# A nanobody against a bacterial DUF5615 domain-containing protein

The starting design is a nanobody that sits against its target, a bacterial DUF5615 domain-containing protein, using its framework as well as its three binding loops, CDR1 to CDR3. The structures and binding effects below are a model's predictions, presumably sensible but never measured.

Target sequence: MRILIDMNLSPRWVEFFQKNDIEAIHWMKVGRPNDADKVIFQFASANDYIVFTNDLDFGAILAATQAKSPSVFQLKSQDLLPDAIGEIVVRCLNQYKNYIEEGSLITFDINKIRVRILPLK

Starting nanobody: EVQLLESGGGEVQPGGSLRLSCAASGFTFSSYSMHWYRQAPGKQREWVSTITSDLIIWYAESVKGRFTISRDNAKNTLYLQMSSLRAEDTAVYYCARRHDGRRFSLVWGQGTLVTVKP

Predicted structure:
């Protein structure tokens, strides 16, 4: 499993995922802080990364473009640090692995997990 | 069967240049994005550069301005022109392509060793 961490999330997620045998790269190693979401999507799709983000706009972009990739794991938690939610996030990634491999938008909320298979609409 | 064969590695002094090649066979090369990765001793494998079938290019921040990725679709060959080499560029360099049967996995070459002497 290979994860691209959006600019808005802590680089500490890289080390956390690696300790859990998940390859991860932070967008700061690839591009600029203000790169458009389309650029991030092109990179993730071309490099076969799952996008890991707290940005609500990625769901809207997937719907508007009818894209089959990349898969997006979207955080809707108040606490976005691996010390707080990391174990639950890893369990969720493993539980929904098959949906992620098919192409999915997964929305992680503290009270519920929502899975939508790509393309949206 | 998909094959990726890297070549062009060797020893260079700091500030030197090398050109890596990756010969591809067993697939429609022009239809795939192609990647360079590297692995330094004792470190995890890291992404270096990508070129798409439409010639969109990305570089890792650590190599921007020093490395140039290119492809020759007529020769089924991927290239990495490295210049202004530094000690931290010492690594085994791999070319890679996405895996068709397993999402979020890559098909790798054997690798070619680049050593930049201190």
């Amino acid at each position: 499993m290979r994860i691209l961490i959006d600019m808005n999330l802590s680089p500490r997620w890289v080390e956390f995922f690696q300790k859990n045998d998940i390859e991860a790269i932070h967008w700061m190693k690839v591009g600029r802080p203000n790169d458009a979401d389309k650029v991030i999507f092109q990179f993730a799709s071309a490099n076969d990364y799952i996008v890991f983000t707290n940005d609500l706009d990625f769901g809207a972009i997937l719907a508007a473009t009818q894209a089959k990739s990349p898969s997006v794991f979207q955080l809707k938690s108040q606490d976005l640090l691996p010390d707080a939610i990391g174990e639950i996030v890893v369990r969720c990634l493993n539980q929904y692995k098959n949906y992620i491999e098919e192409g999915s938008l997964i929305t992680f909320d503290i009270n519920k997990i929502r899975v939508r298979i790509l393309p949206l609409k | 069967e998909v094959q990726l064969l890297e070549s062009g590695g060797g020893e260079v002094q700091p500030g030197g240049s090398l050109r890596l090649s990756c010969a591809a066979s067993g697939f429609t090369f022009s239809s795939y994005s192609m990647h360079w990765y590297r692995q330094a001793p004792g470190k995890q494998r890291e992404w270096v550069s990508t070129i798409t079938s439409d010639l969109i290019i990305w570089y890792a921040e650590s190599v921007k301005g020093r490395f140039t990725i290119s492809r020759d679709n007529a020769k089924n060959t991927l290239y990495l022109q490295m210049s202004s080499l530094r000690a931290e560029d010492t690594a085994v360099y791999y070319c890679a392509r996405r895996h068709d049967g397993r999402r979020f996995s890559l098909v790798w070459g054997q690798g070619t060793l680049v050593t930049v002497k201190p």

Residues are numbered sequentially along each chain, without an antibody numbering scheme.

In the binder's framework, Trp47 lies against target Ile25, Val30 and Phe43, and Tyr37 hydrogen bonds to target Arg2 and Tyr49. Binder Gln44, Glu61 and Lys64 bond to target Gln18 and the backbones of Lys29 and Val30, respectively. Along a target helix, binder Trp58 covers Gln42, Phe43 and Ala46, while binder His35 and Thr50 hydrogen bond to Asn47. CDR3 faces the region around target Arg2, Asp48 and Glu101.

Each design is made from the best one so far, called the template, and compared with it.

## CDR3 around target Asp48

R103F replaces a CDR3 arginine that forms a salt bridge with target Asp48, rests against target Glu101 and hydrogen bonds to its backbone. Given R103F, the model expects diminished binding. The complex is too uncertain to assign new contacts. Phenylalanine has neither a charge nor a side-chain hydrogen-bond donor, so it probably suits this acidic patch poorly. Arg103 stays.

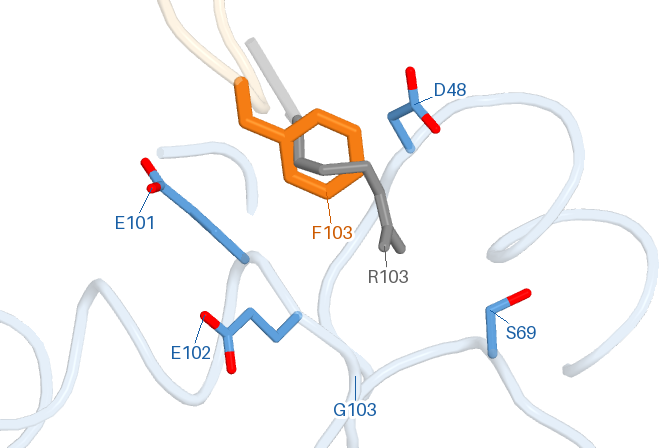
R103F, with the old side chain in gray, the new one in orange, and target Asp48, Ser69, Glu101, Glu102 and Gly103 in blue. Each close-up shows one of several predicted models, with close polar atoms joined by dashes; the text counts only contacts that most of the models share.

S105E changes a CDR3 serine that only grazes target Arg2 and Asp48. Predicted binding with S105E improves, and this design becomes the template. The glutamate makes no lasting contact with the target, but binder Arg98 gains a salt bridge to target Asp48. The benefit may be indirect, through the way the loop sits.

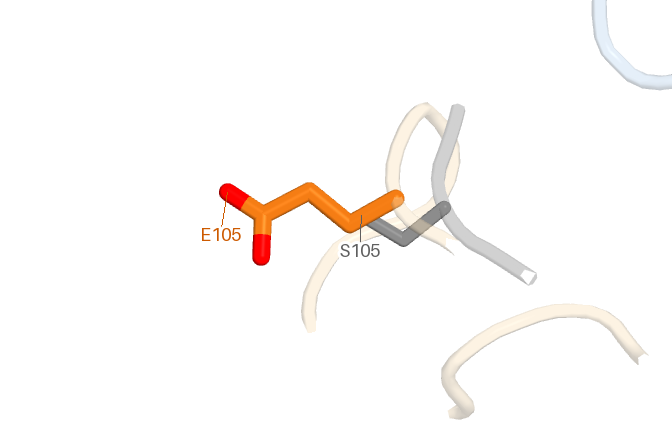
S105E, with no target residue near enough to be drawn.

R98L puts leucine in place of the CDR3 arginine that now lies against target Asp48 and pairs with its charge. Taken on its own, R98L appears in the model to disfavor binding strongly. No reliable binding orientation emerges. Losing a positive charge beside the aspartate is a likely cause, and the template keeps Arg98.

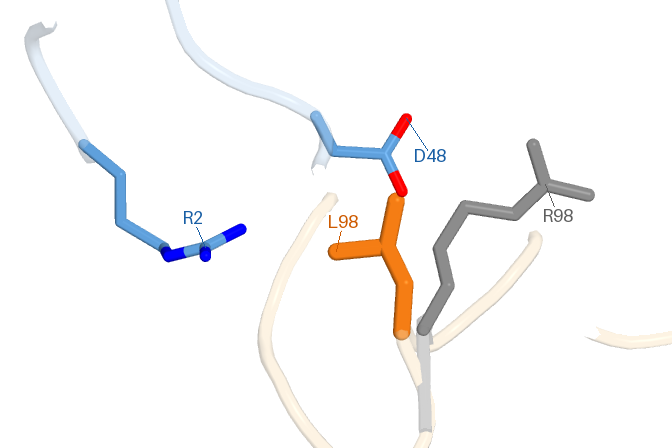
R98L laid onto the earlier design's pose, with target Arg2 and Asp48.

## CDR1 beside target Ala46

S33N lengthens a CDR1 side chain that just brushes target Ala46. Once S33N is in place, the binder is predicted to hold the target more tightly. Asn33 hydrogen bonds to the backbone of Ala46, which its amide presumably reaches more easily than the short serine does. The salt bridges from binder Arg98 and Arg103 to target Asp48 drop out in this structure, so they are not constant features. S33N is carried forward.

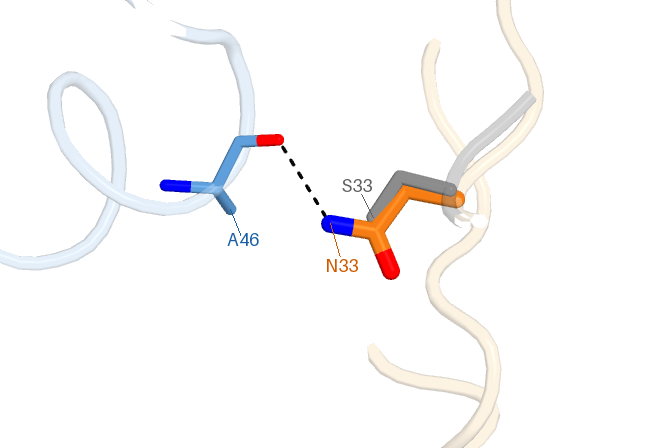
S33N beside target Ala46.

## CDR3 at target Ile50 and Ile100

F104R swaps out the CDR3 phenylalanine nestled among target Asp48, Tyr49, Ile50, Ile100 and Glu101. For F104R, computed affinity falls far below the template's. The arginine forms a salt bridge with target Asp48 and hydrogen bonds to Ser71 and the Ile100 backbone, while its own backbone bonds to target Arg2. Binder Tyr37 loses its bond to Arg2. The new polar contacts apparently cannot make up for lost packing against the two isoleucines.

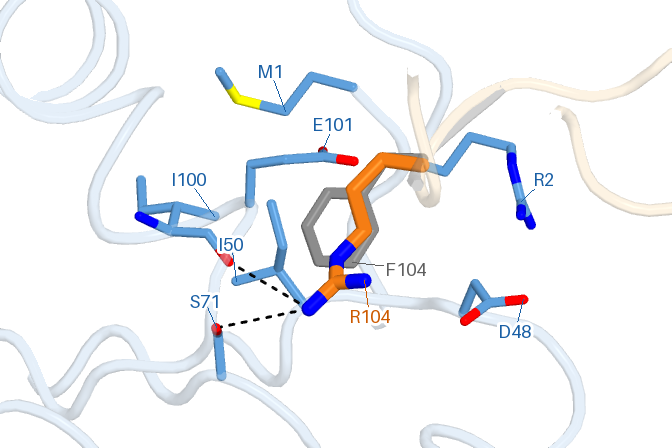
F104R among target Met1, Arg2, Asp48, Ile50, Ser71, Ile100 and Glu101.

Next is F104E, which replaces the same ring, lying on the same target isoleucines, with an acid. Predicted call: greatly reduces binding. The model cannot place the binder with confidence. A carboxylate is probably unwelcome on a hydrophobic patch flanked by target Asp48 and Glu101. The template keeps Phe104.

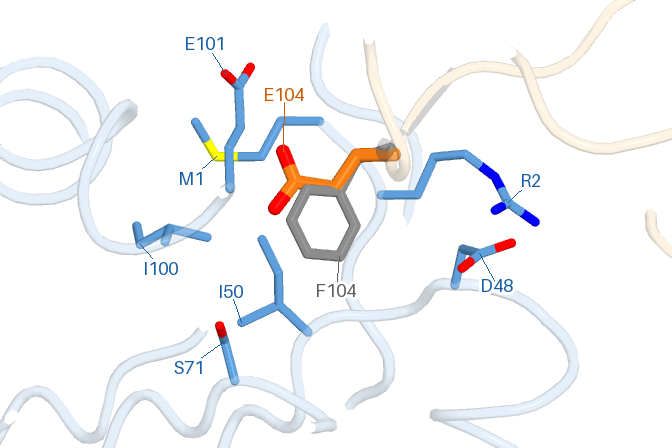
F104E with target Met1, Arg2, Asp48, Ile50, Ser71, Ile100 and Glu101.

## The helix-facing residues and CDR3

T52A/W58V shrinks two CDR2 residues: Thr52, which hardly reaches target Ala46, and Trp58, which covers target Gln42, Phe43 and Ala46. Given T52A/W58V, the model expects greatly diminished binding and offers no dependable complex. Loss of the broad indole surface is a plausible reason, though neither mutation is tested alone.

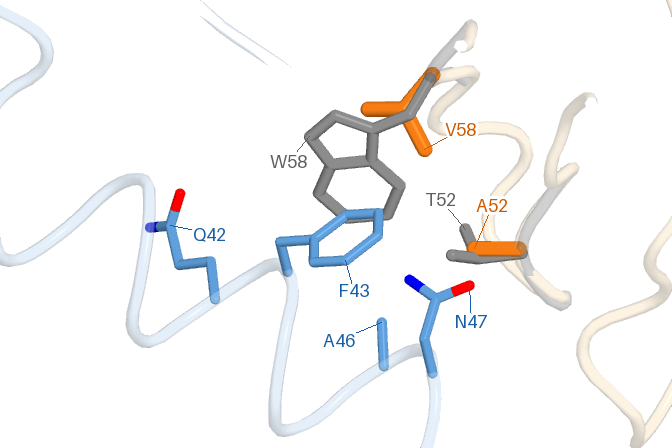
T52A/W58V laid onto the earlier design's pose, with target Gln42, Phe43, Ala46 and Asn47.

T52D/E105S puts an acid where binder Thr52 skims target Ala46, and restores serine where binder Glu105 lies at the fringe of target Arg2. Modelled binding with T52D/E105S worsens sharply, and the binder's placement is uncertain. The pair undoes an earlier gain and also brings a charge near the helix, so either change or both could be responsible.

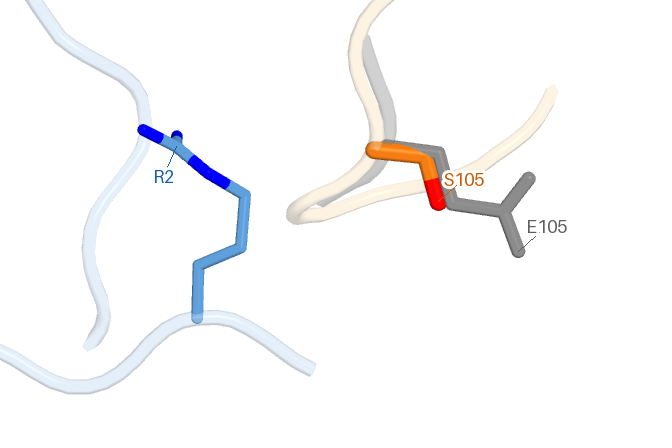
E105S from the double mutant, laid onto the earlier design's pose, with target Arg2.

H35Y/F104K alters the CDR1 histidine that hydrogen bonds to target Asn47, along with the phenylalanine on target Ile50 and Ile100. Taken as a pair, these mutations appear to disfavor binding strongly in the prediction, which leaves the new contacts unresolved. Lysine may share the difficulty of the other charged residues at 104, and tyrosine may crowd Asn47, but their effects cannot be separated. None of these double mutants is kept.

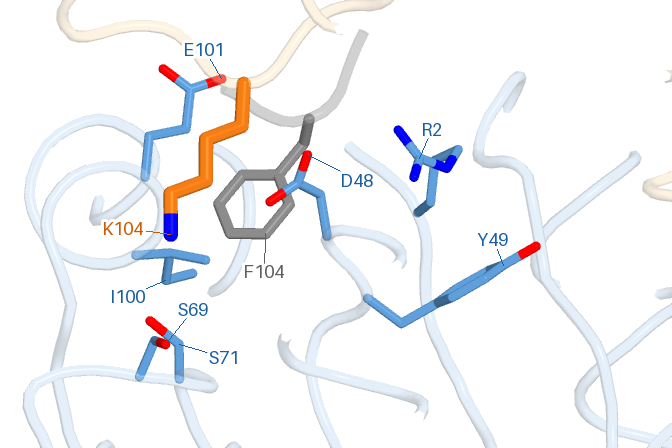
F104K from the double mutant, with target Arg2, Asp48, Tyr49, Ser69, Ser71, Ile100 and Glu101.

## Around target Ala46, Asn47 and Asp48

L106Y replaces a CDR3 leucine whose only partner is target Arg2. With L106Y in place, the binder is expected to bind more tightly. Tyr106 still leans on Arg2, and it adds packing and a hydrogen bond with target Asp48, plus a bond to the target Asn47 backbone. Nearby, binder Phe104 trades contact with target Tyr49 for Arg2. A ring tipped with a hydroxyl seems well suited to this polar edge, and the design becomes the template.

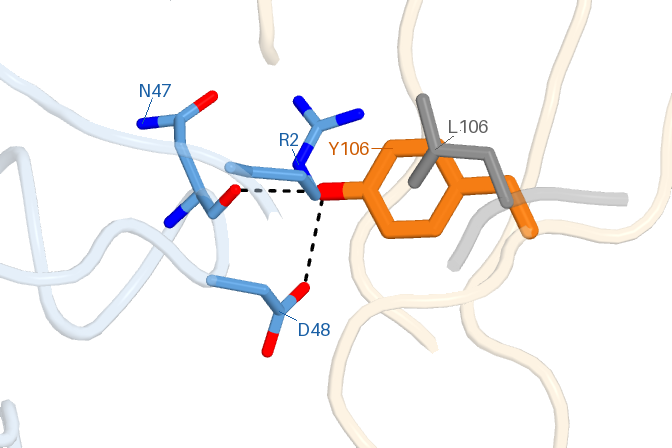
L106Y with target Arg2, Asn47 and Asp48.

N33S returns to serine the CDR1 asparagine that bonds to the backbone of target Ala46. For N33S, predicted affinity falls steeply relative to the template. Serine scarcely reaches Ala46, and binder Tyr106 no longer packs against target Asp48. Binder Arg103 and Phe104 regain bonds to Asp48, apparently without compensating. This supports the value of the asparagine's hydrogen bond, and Asn33 stays.

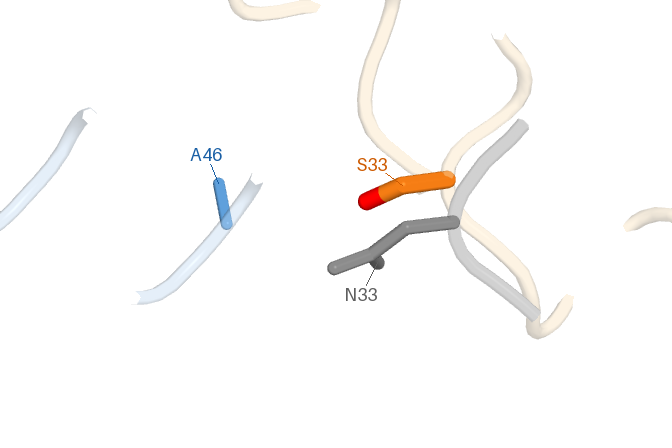
N33S beside target Ala46.

## CDR3 between target Arg2 and Glu101

G101N/F104Y changes a CDR3 glycine with no stable target contact and the phenylalanine now touching target Met1, Arg2, Asp48, Ile50, Ile100 and Glu101. Predicted call: enhances binding. Tyr104 sits against target Asp48, Tyr49, Ile50 and Ile100 and hydrogen bonds to the Ser71 backbone, while binder Asn101 only brushes target Glu101. Binder Tyr37 regains its bond to target Tyr49, and the binder Arg103 backbone gains one to Glu101. Tyrosine may help by adding a polar bond while preserving the packing, though asparagine could also shape the loop. Both mutations enter the template.

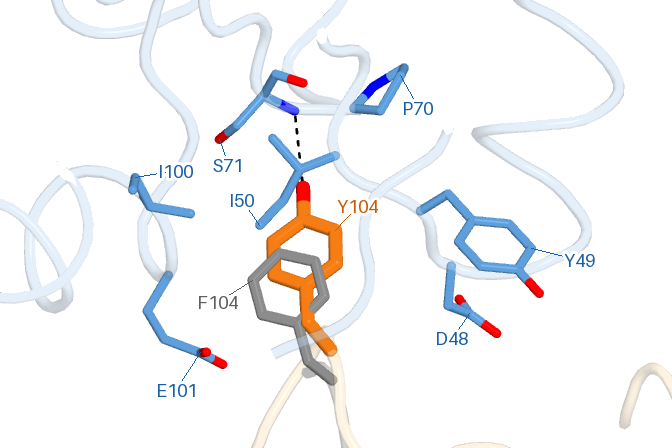
F104Y from the double mutant, with target Asp48, Tyr49, Ile50, Pro70, Ser71, Ile100 and Glu101.

Y106W enlarges the ring that rests on target Arg2 and Asp48 and bonds to Asp48 and the Asn47 backbone. Given Y106W, the model expects weaker binding. Tryptophan touches Arg2 and Asn47 but makes neither hydrogen bond. Binder Arg98 loses its salt bridge to Asp48, which has re-formed in the template, and binder Tyr37 loses its bond to target Tyr49. The bulkier ring probably disturbs this polar network, so Tyr106 stays.

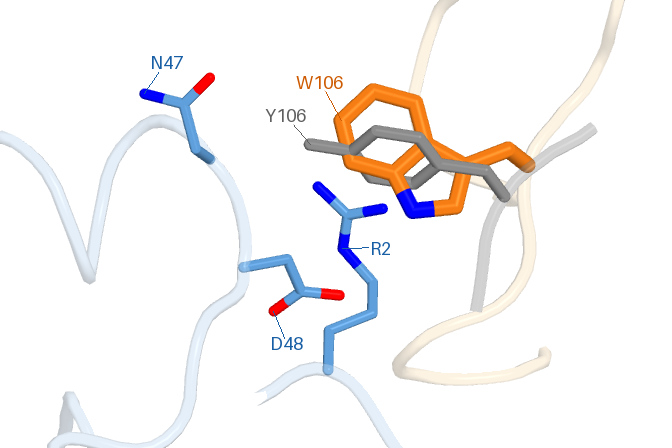
Y106W with target Arg2, Asn47 and Asp48.

Y104M substitutes a flexible, nonpolar chain for the tyrosine that covers target Ile50 and Ile100 and bonds to the Ser71 backbone. Predicted binding with Y104M holds about steady. Methionine settles against target Met1, Ile50 and Glu101, and its backbone bonds to Arg2 and Glu101, although binder Tyr37 lets go of target Tyr49. Hydrophobic bulk thus seems to matter more here than an aromatic ring. The template keeps Tyr104.

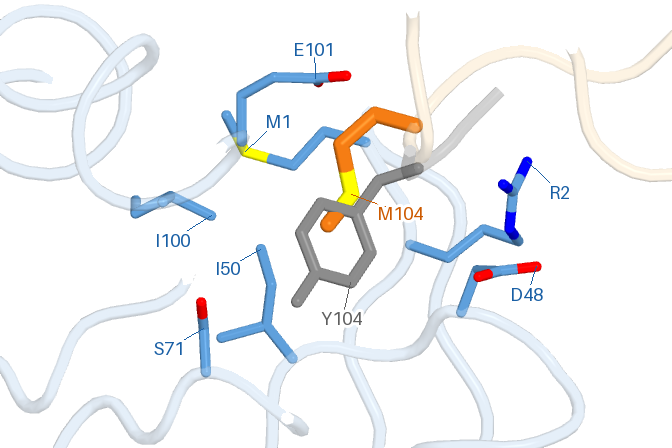
Y104M among target Met1, Arg2, Asp48, Ile50, Ser71, Ile100 and Glu101.

Y106E puts an acid in place of the tyrosine spanning target Arg2, Asn47 and Asp48. On its own, Y106E appears to disfavor modelled binding heavily, and no trustworthy arrangement of the complex results. Glutamate could in principle pair with Arg2, but repulsion from Asp48 and lost nonpolar packing probably dominate. The design is set aside.

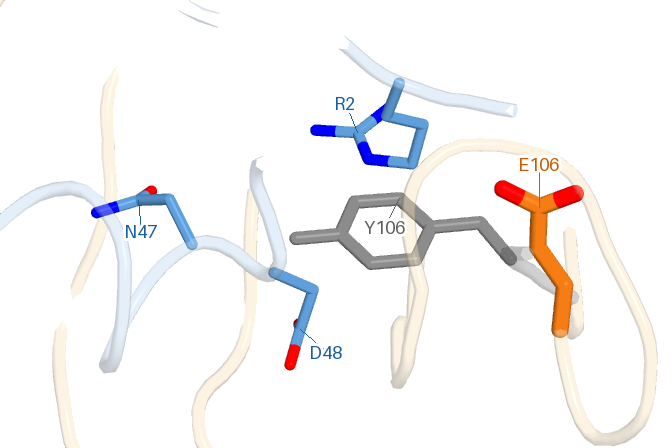
Y106E laid onto the earlier design's pose, with target Arg2, Asn47 and Asp48.

R98L, now made in the current template, again removes an arginine that touches target Asp48 and forms a salt bridge with it. Once R98L is introduced, the binder is predicted to bind far more loosely, with no well-defined position on the target. The intervening mutations do not seem to have made Arg98 dispensable, and it stays.

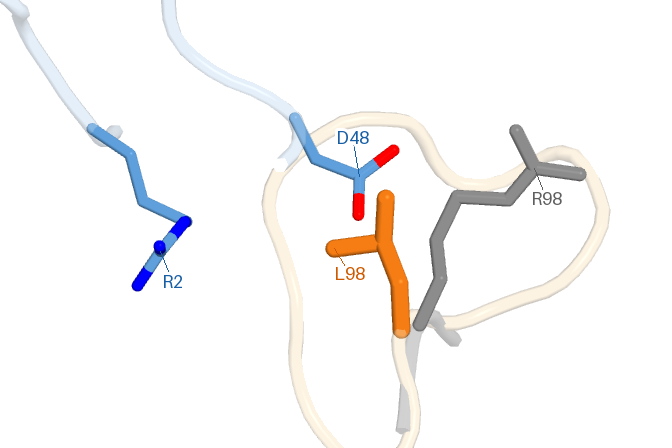
R98L superposed on the earlier design's pose, near target Arg2 and Asp48.

Y106L restores the original leucine where tyrosine bonds to target Asn47 and Asp48. For Y106L, computed affinity stays roughly level with the template's. Leucine touches only target Arg2, while binder Tyr104 gains packing against target Ser71 and Glu101. Tyrosine is favored over leucine before G101N/F104Y but not after, which suggests that the altered loop can compensate for the missing bonds. The template is unchanged.

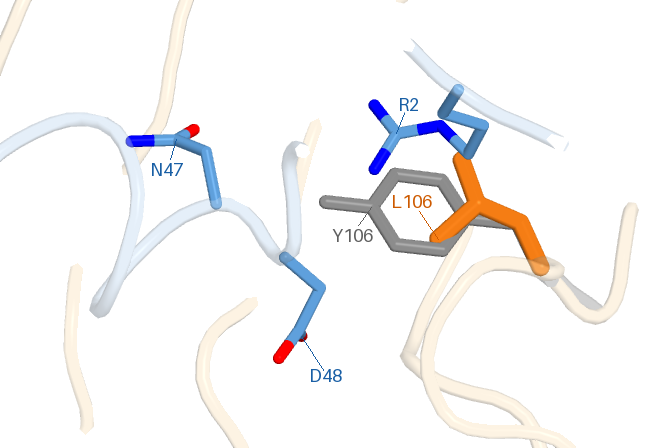
Y106L with target Arg2, Asn47 and Asp48.

## CDR2 and CDR1 on the target helix

T50H replaces the CDR2 threonine that touches target Asn47 and hydrogen bonds to it. Predicted call: greatly reduces binding. Histidine keeps both kinds of contact with Asn47, and binder Tyr104 adds packing against target Ser71 and Glu101, so the contacts do not explain the drop. Thr50 stays.

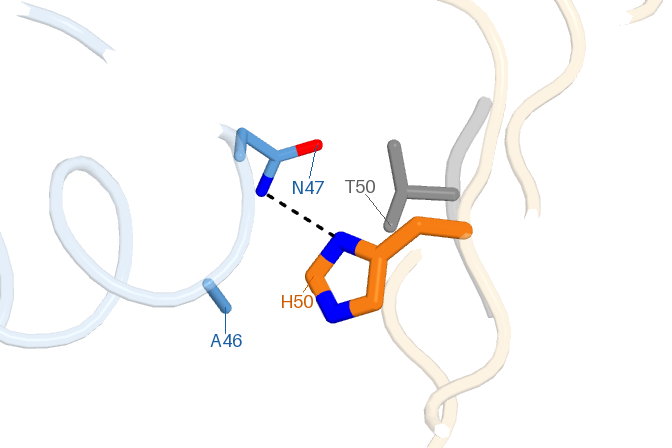
T50H beside target Ala46 and Asn47.

N33F puts an aromatic ring where the CDR1 asparagine bonds to the target Ala46 backbone. Given N33F, the model expects much weaker binding and does not settle on a complex. The phenylalanine side chain cannot make that bond and may be too large to fit beside the helix. Asn33 stays.

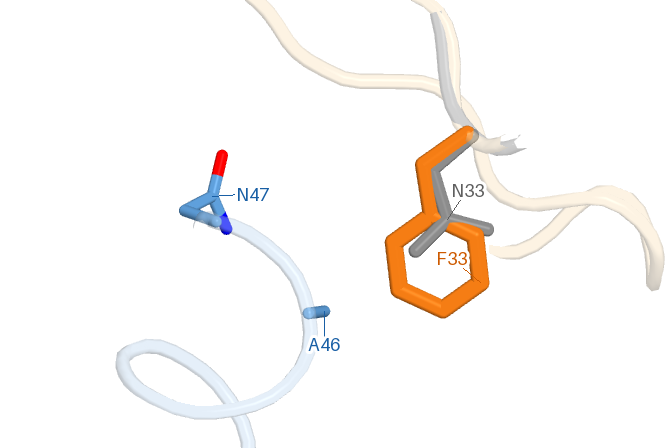
N33F laid onto the earlier design's pose, with target Ala46 and Asn47.

## The whole interface

The best design overall carries S33N/G101N/F104Y/S105E/L106Y. It is predicted to bind far better than the starting design, and its interface is modelled with confidence.

Final nanobody: EVQLLESGGGEVQPGGSLRLSCAASGFTFSSYNMHWYRQAPGKQREWVSTITSDLIIWYAESVKGRFTISRDNAKNTLYLQMSSLRAEDTAVYYCARRHDNRRYEYVWGQGTLVTVKP

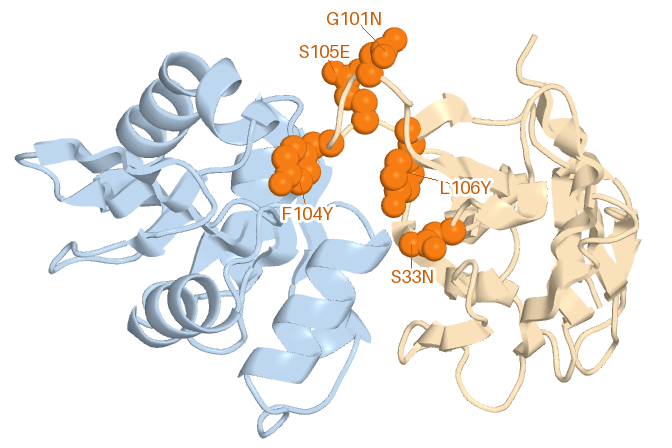
The final complex, with the target in pale blue, the binder in pale orange and the side chains that differ from the start as orange spheres.

Along the target helix, the predictions favor modestly sized polar side chains on the binder: Asn33 for the backbone of target Ala46, and Thr50 alongside His35 for target Asn47. Binder Trp47 and Trp58 supply broad packing around target Phe43. The case for Trp47 rests on contacts alone, and His35 and Trp58 are changed only in double mutants.

In CDR3, the predictions favor arginine at 98 and 103, facing target Asp48 and Glu101. Binder position 104 needs a large, uncharged side chain against target Ile50 and its neighbors, with tyrosine and methionine faring about equally. Tyrosine suits position 106, though leucine matches it once Asn101 and Tyr104 are present. Glutamate is favored at 105, probably for an indirect effect on the loop.

The binder changes to avoid, by these predictions, are a charge at 104, an acid or tryptophan at 106, hydrophobic replacements for Arg98 or Arg103, histidine at 50, and a side chain at 33 that cannot hydrogen bond to the target's backbone.